Client: My target is a ureidoglycolate hydrolase from Eubacteriales. The site is an exposed strand and the surface beside it.

Target sequence: MSDGRKYGKFTDLFLEIQPEKTEPNEWQAQPYGYFKGEEDIPNSGYRMGFQVIKAPVVYEKEPHFHREEQYYIFLDHKLPDTFGFDAEIEFFMGEDPDDMEKIVITKPTVIRVPANMWHGPVNFKRVGRPVFLEDPLFAGRAGSIKRRFDADGKAYYIFDGGEN

Starting minibinder, 85 residues: MSDEDDEEIEVEGFKVKLSNKGFEYEADEEYEDLEDEALEDVLDVLEILEEKLEKKKGGKPVTLIAKFVKADKKKKKYEFEIYVD

Consultant: Every structure and outcome here is a computer prediction, with nothing measured at the bench. The binder's fourth strand pairs with the target's backbone at Tyr157, Phe159 and Gly161. Its first helix lies over target Phe65, Ile145, Tyr157 and Phe159, flanked by salt bridges. Each step modifies the incumbent, the best design so far.

Client: Take binder glutamate 79 to arginine and tyrosine 83 to tryptophan. Glu79 touches target Ile158, near the like-charged Asp160, and Tyr83 rests on target Tyr156.

Consultant: Predicted binding is reduced, so the starting design stays. The binder sits differently, and neither new residue holds a contact. Arginine might seem a natural partner for target Asp160, but no steady pairing appears.

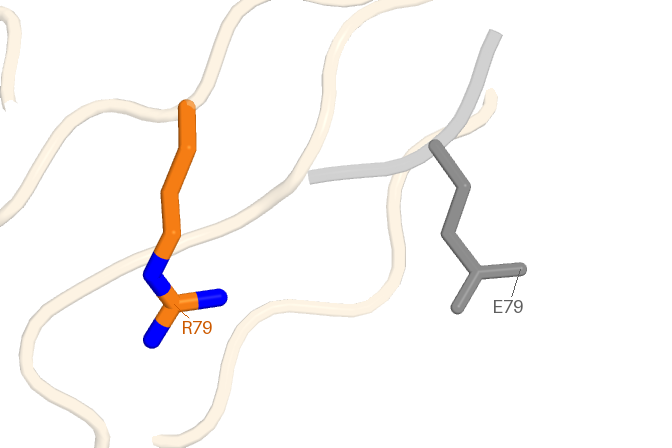
Glutamate 79 to arginine, old binder overlaid on the new pose; close-ups show old side chains gray, new ones orange and any target residues blue. In every panel, a dashed line is a polar contact in that particular model; the discussion ignores those that don't recur across predictions.

Client: What about isoleucine 48 to lysine and tyrosine 83 to phenylalanine? Ile48, on the helix, lies against target Phe65, Arg67 and Asn116, while Tyr83 meets target Tyr156.

Consultant: This is predicted to weaken binding greatly and is dropped. Phe83 keeps its partner, but Lys48 retains only target Asn116. The likelier culprit is lysine, which gives up hydrophobic packing and brings positive charge near target Arg67.

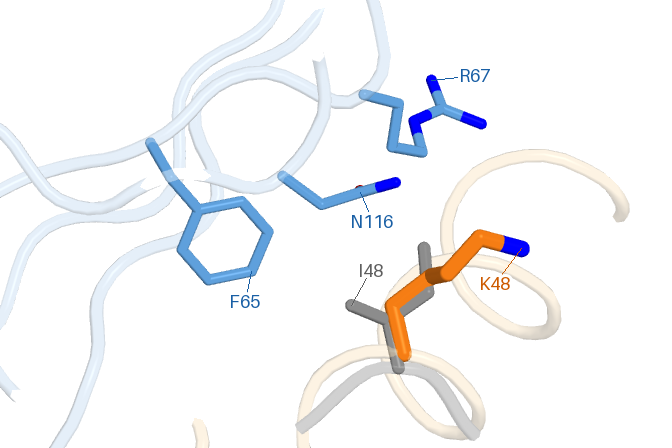
Isoleucine 48 to lysine, with target Phe65, Arg67 and Asn116.

Client: And valine 42 to phenylalanine with glutamate 79 to lysine? The helix valine touches target Phe159, and the glutamate target Ile158.

Consultant: The pair is predicted to be very damaging, so neither is kept. The pose shifts and both positions lose contact. A bulky ring may crowd the interface, though the charge reversal could also be responsible.

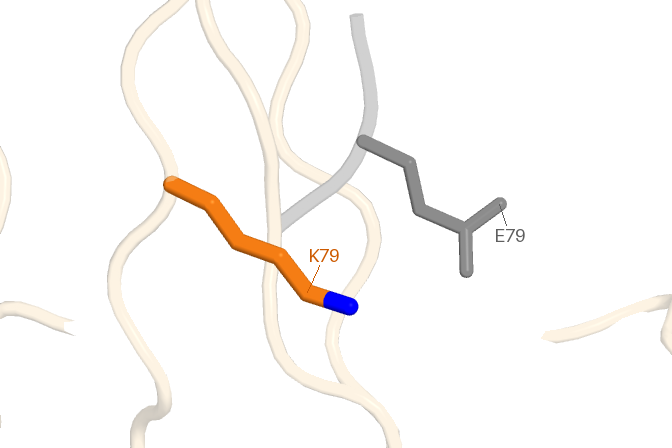
Glutamate 79 to lysine, with the old binder overlaid on the new pose.

Client: On the strand, consider phenylalanine 80 to tyrosine and glutamate 81 to lysine. Phe80 lies against target Phe159 and pairs with its backbone; Glu81 touches target Ile158.

Consultant: Expect a far weaker binder, leaving the incumbent in place. It docks differently, with neither residue engaged. Tyrosine's hydroxyl may be hard to bury here, but its effect cannot be separated from the lysine's.

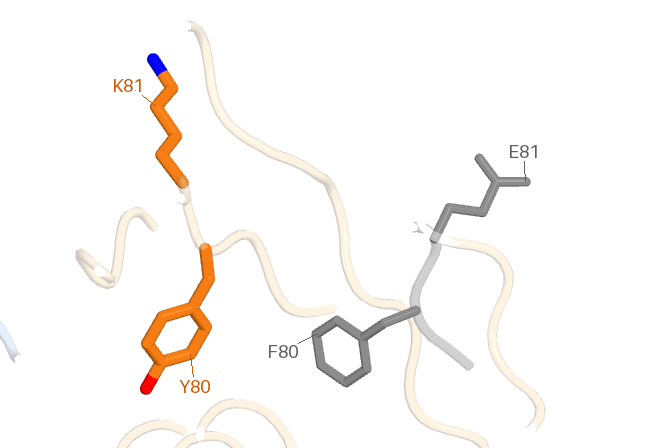
Phenylalanine 80 to tyrosine and glutamate 81 to lysine, with the old binder overlaid on the new pose.

Client: On the helix, take glutamate 47 to lysine and lysine 52 to glutamine. Glu47 has no steady partner. Lys52 leans on target Phe65 and Asn116, hydrogen-bonding to the latter's backbone.

Consultant: Predicted binding is improved, and this becomes the incumbent. Gln52 loses that packing but keeps the backbone bond and adds a hydrogen bond to target Trp118. An amide can both donate and accept, which plausibly explains the gain, although Lys47, still without a partner, could contribute.

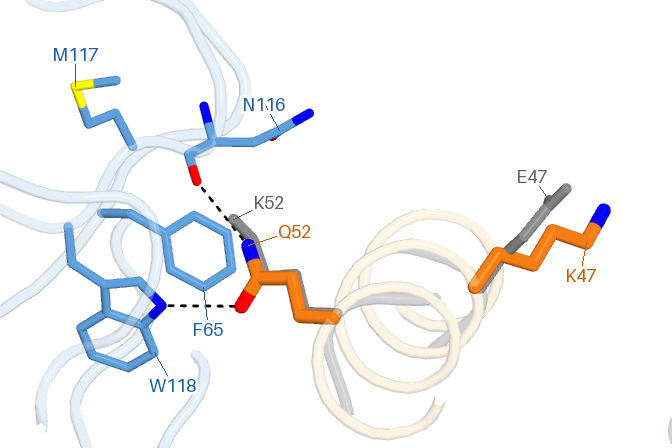
Lysine 52 to glutamine and glutamate 47 to lysine, with target Phe65, Asn116, Met117 and Trp118.

Client: How about lysine 55 to glutamine and lysine 77 to asparagine? In this incumbent, helix Lys55 forms a salt bridge with target Glu95, and strand Lys77 touches target Glu163.

Consultant: Predicted binding is essentially unchanged, so the incumbent stays. The bridge disappears, Asn77 touches target Gly162, and binder Glu81 reaches target Tyr156. Either that bridge matters little or the new contacts offset it.

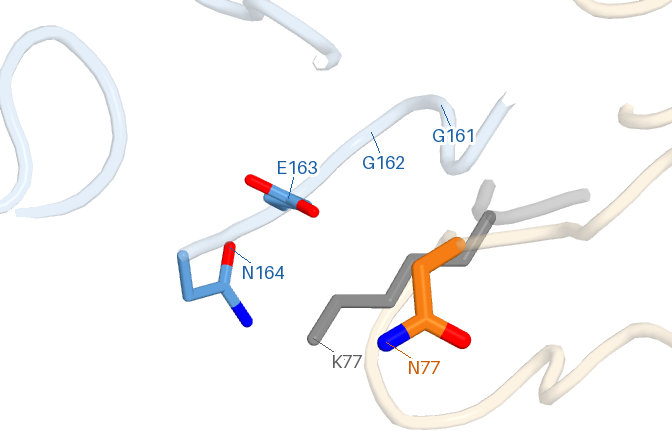
Lysine 77 to asparagine, with target Gly161 through Asn164.

Client: Consider glutamate 79 to glutamine and isoleucine 82 to histidine. Glu79 sits by target Ile158 and Asp160; Ile82 both presses against target Tyr157 and bonds to its backbone.

Consultant: This step is predicted to diminish binding sharply and is discarded. Gln79 gains a hydrogen bond to target Asp160, but His82 keeps only its backbone bond, and the helix loses contacts with target Arg67, Ile145 and Phe159. The more polar histidine probably unsettles packing shared by strand and helix.

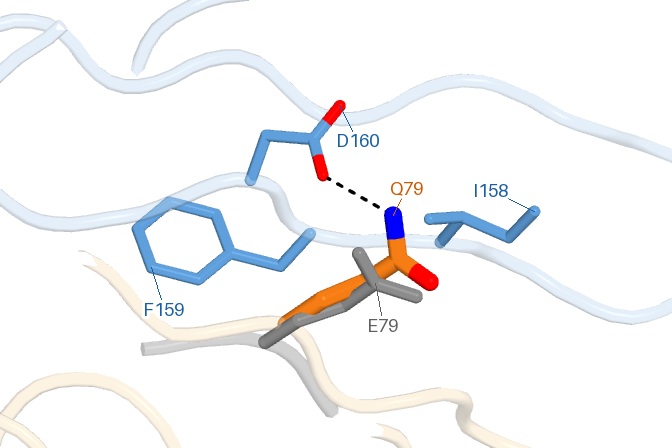
Glutamate 79 to glutamine, with target Ile158, Phe159 and Asp160.

Client: What of isoleucine 48 to glycine and tyrosine 78 to arginine? Ile48 covers target Phe65, Arg67 and Asn116. Tyr78, on the strand, contacts target Phe159 and Gly161.

Consultant: Predicted binding is greatly reduced, and the incumbent holds. Gly48 has no partner, Arg78 keeps just the backbone bond to target Gly161, and other helix contacts fall away. Both changes remove packing, and glycine may also destabilize the helix.

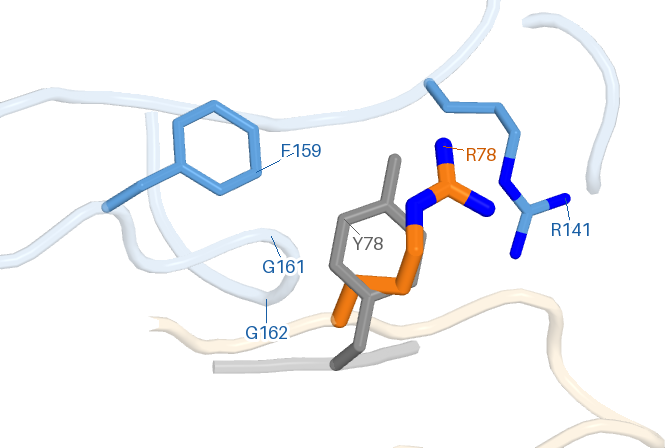
Tyrosine 78 to arginine, with target Arg141, Phe159, Gly161 and Gly162.

Client: And valine 42 to glutamine with glutamate 81 to valine? The originals touch target Phe159 and Ile158, respectively.

Consultant: Together they are predicted to weaken binding and are set aside. Gln42 loses contact, while Val81 switches to target Tyr156. With the earlier phenylalanine result, this suggests position 42 suits a small hydrophobic residue, though neither step isolates it.

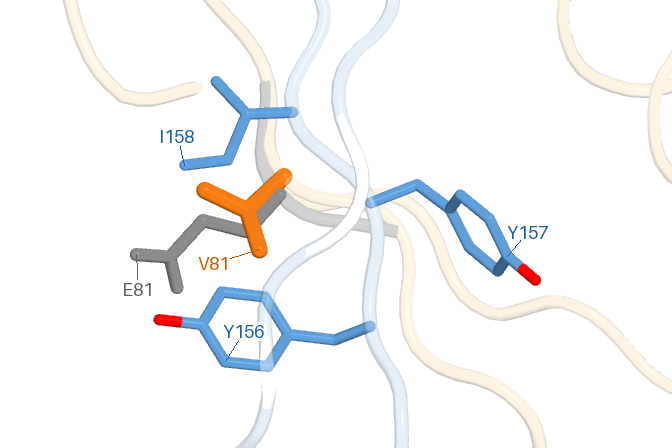
Glutamate 81 to valine, with target Tyr156, Tyr157 and Ile158.

Client: Take isoleucine 9 to glutamate, in a loop, and aspartate 72 to serine, in the third strand. Neither old residue has a steady target contact.

Consultant: The pair is predicted to be advantageous, and both join the incumbent. The new residues also lack target partners, so contacts do not explain the gain. An effect on the binder's own fold is possible.

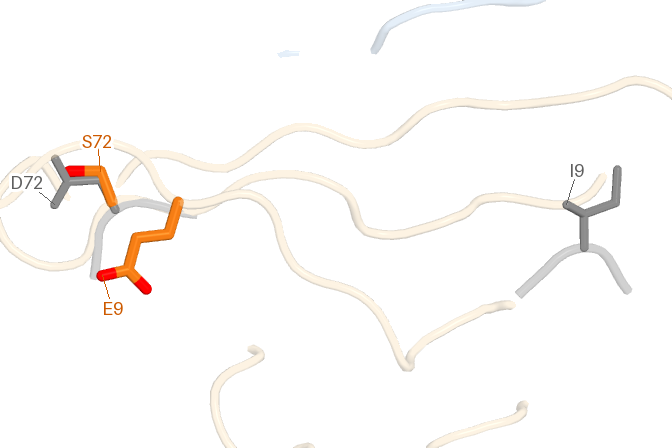
Isoleucine 9 to glutamate and aspartate 72 to serine, with the old binder overlaid on the new pose.

Client: How about leucine 49 to lysine and tyrosine 78 to phenylalanine? Helix Leu49 nestles among target Phe65, Ile145 and Tyr157; Tyr78 meets target Phe159, Gly161 and Gly162.

Consultant: This is expected to be a much weaker binder and is not kept. It cannot be placed reliably on the target, so its contacts are unknown. Burying a charge in that hydrophobic patch seems likelier to hurt than removing a hydroxyl.

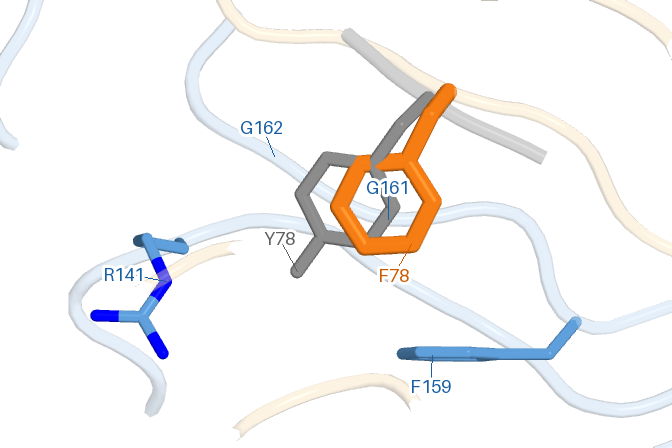
Tyrosine 78 to phenylalanine, overlaid on the earlier pose, with target Arg141, Phe159, Gly161 and Gly162.

Client: Consider lysine 21 to aspartate and glutamine 52 to arginine. Lys21, in a loop, has no target partner. Gln52 hydrogen-bonds to target Asn116 and Trp118.

Consultant: Predicted binding is reduced, so the incumbent stands. Asp21 makes no contact. Arg52 holds target Asn116 but loses Trp118, while binder Leu53 and Lys55 part from target Tyr157 and Glu95. This supports the inference that an amide fits here better than a long cation.

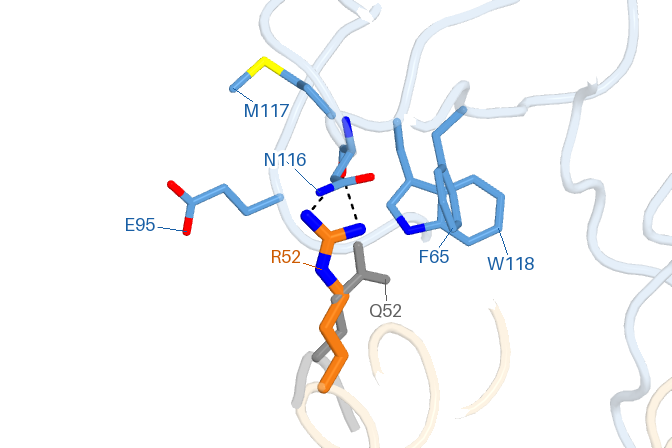
Glutamine 52 to arginine, with target Phe65, Glu95, Asn116 and Trp118.

Client: What about valine 45 to lysine and glutamate 81 to phenylalanine? Val45, on the helix, touches target Arg67, Ile145 and Phe159; Glu81 touches target Ile158.

Consultant: These are predicted to be severely damaging and are dropped. Lys45 keeps those neighbors and bonds to target Asp160's backbone, and Phe81 adds target Tyr156. The helix gains some packing, but binder Asp41 loses contacts, including its salt bridge to target Arg141. The additions probably cannot repay burying a charge beside an arginine.

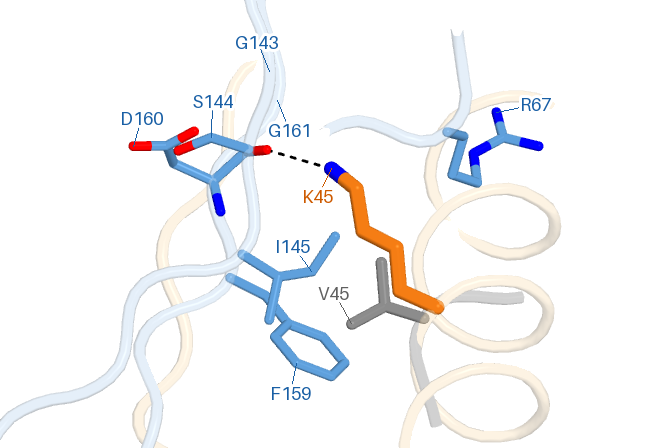
Valine 45 to lysine, with target Arg67, Ile145, Phe159 and Asp160.

Client: And leucine 53 to glutamine with glutamate 79 to methionine? Helix Leu53 rests on target Tyr157; Glu79 lies on target Ile158, near Asp160.

Consultant: The pair is predicted to be tolerated, without displacing the incumbent. Gln53 hydrogen-bonds to target Tyr157, and Met79 keeps its packing without the like-charge encounter. Both positions appear to have some latitude.

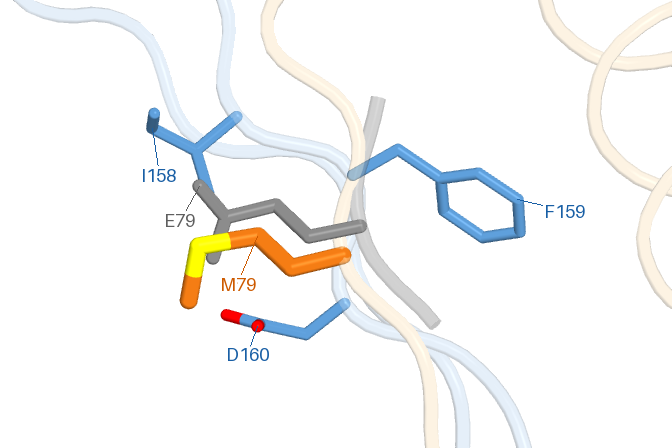
Glutamate 79 to methionine, with target Ile158, Phe159 and Asp160.

Client: Take isoleucine 82 to leucine and tyrosine 83 to methionine. These strand residues lie against target Tyr157 and Tyr156, respectively.

Consultant: That is predicted to diminish binding, so neither is adopted. Leu82 keeps its contacts and adds target Phe159, but Met83 only grazes target Tyr156, and binder Leu53 loses target Tyr157. Either the missing ring or the altered branching could be the cause.

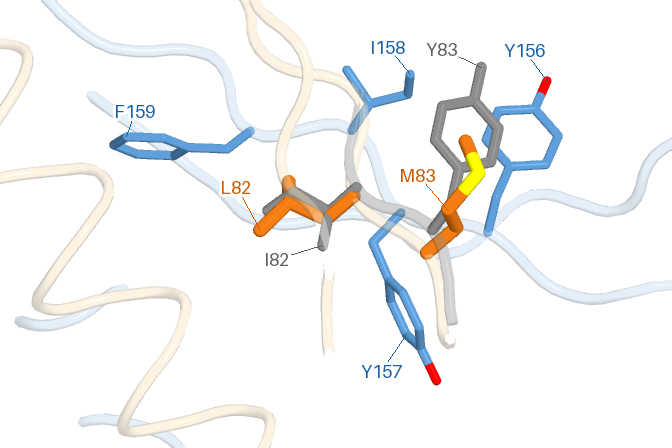
Isoleucine 82 to leucine and tyrosine 83 to methionine, with target Tyr156 through Phe159.

Client: Which design comes out best?

Consultant: The one carrying isoleucine 9 to glutamate, glutamate 47 to lysine, lysine 52 to glutamine and aspartate 72 to serine. It is expected to be a stronger binder than the start, and its interface is confidently modelled.

Final sequence: MSDEDDEEEEVEGFKVKLSNKGFEYEADEEYEDLEDEALEDVLDVLKILEEQLEKKKGGKPVTLIAKFVKASKKKKKYEFEIYVD

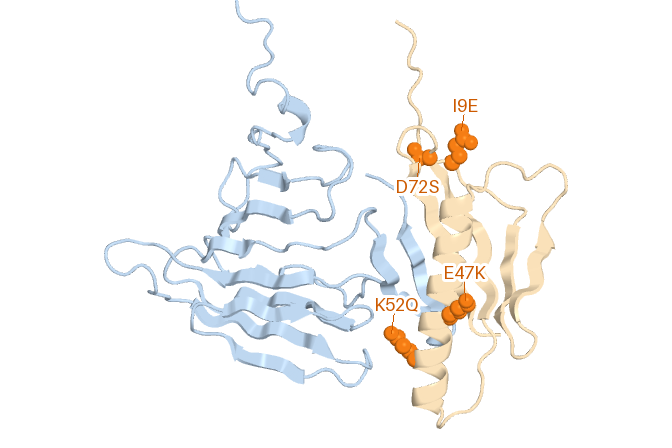
The final complex, target pale blue and binder pale orange, with changed side chains as orange spheres.

Client: So what does this target want from a binder?

Consultant: The predictions favor a paired strand and a helix sharing one hydrophobic patch, though paired changes make each position's role an inference. On the strand, binder Tyr78, Phe80 and Ile82 supply backbone bonds plus aromatic or branched side chains against target Phe159 and Tyr157, while binder Tyr83 covers target Tyr156.

On the helix, they favor aliphatic residues at Val42, Val45, Ile48 and Leu49, and an amide at 52 linking target Asn116 and Trp118. Binder Glu37, Asp41 and Asp44 complement target Arg67 and Arg141, although no step varies them. Binder positions 53, 55 and 77 look more forgiving, and 79 appears to accept methionine.

They disfavor positive charge at binder 45, 48, 49, 78 and possibly 79, glycine at 48, bulk or polarity at 42, and more polar rings at 80 or 82. Keeping backbone bonds or adding hydrogen bonds does not appear to compensate for disturbing the hydrophobic packing.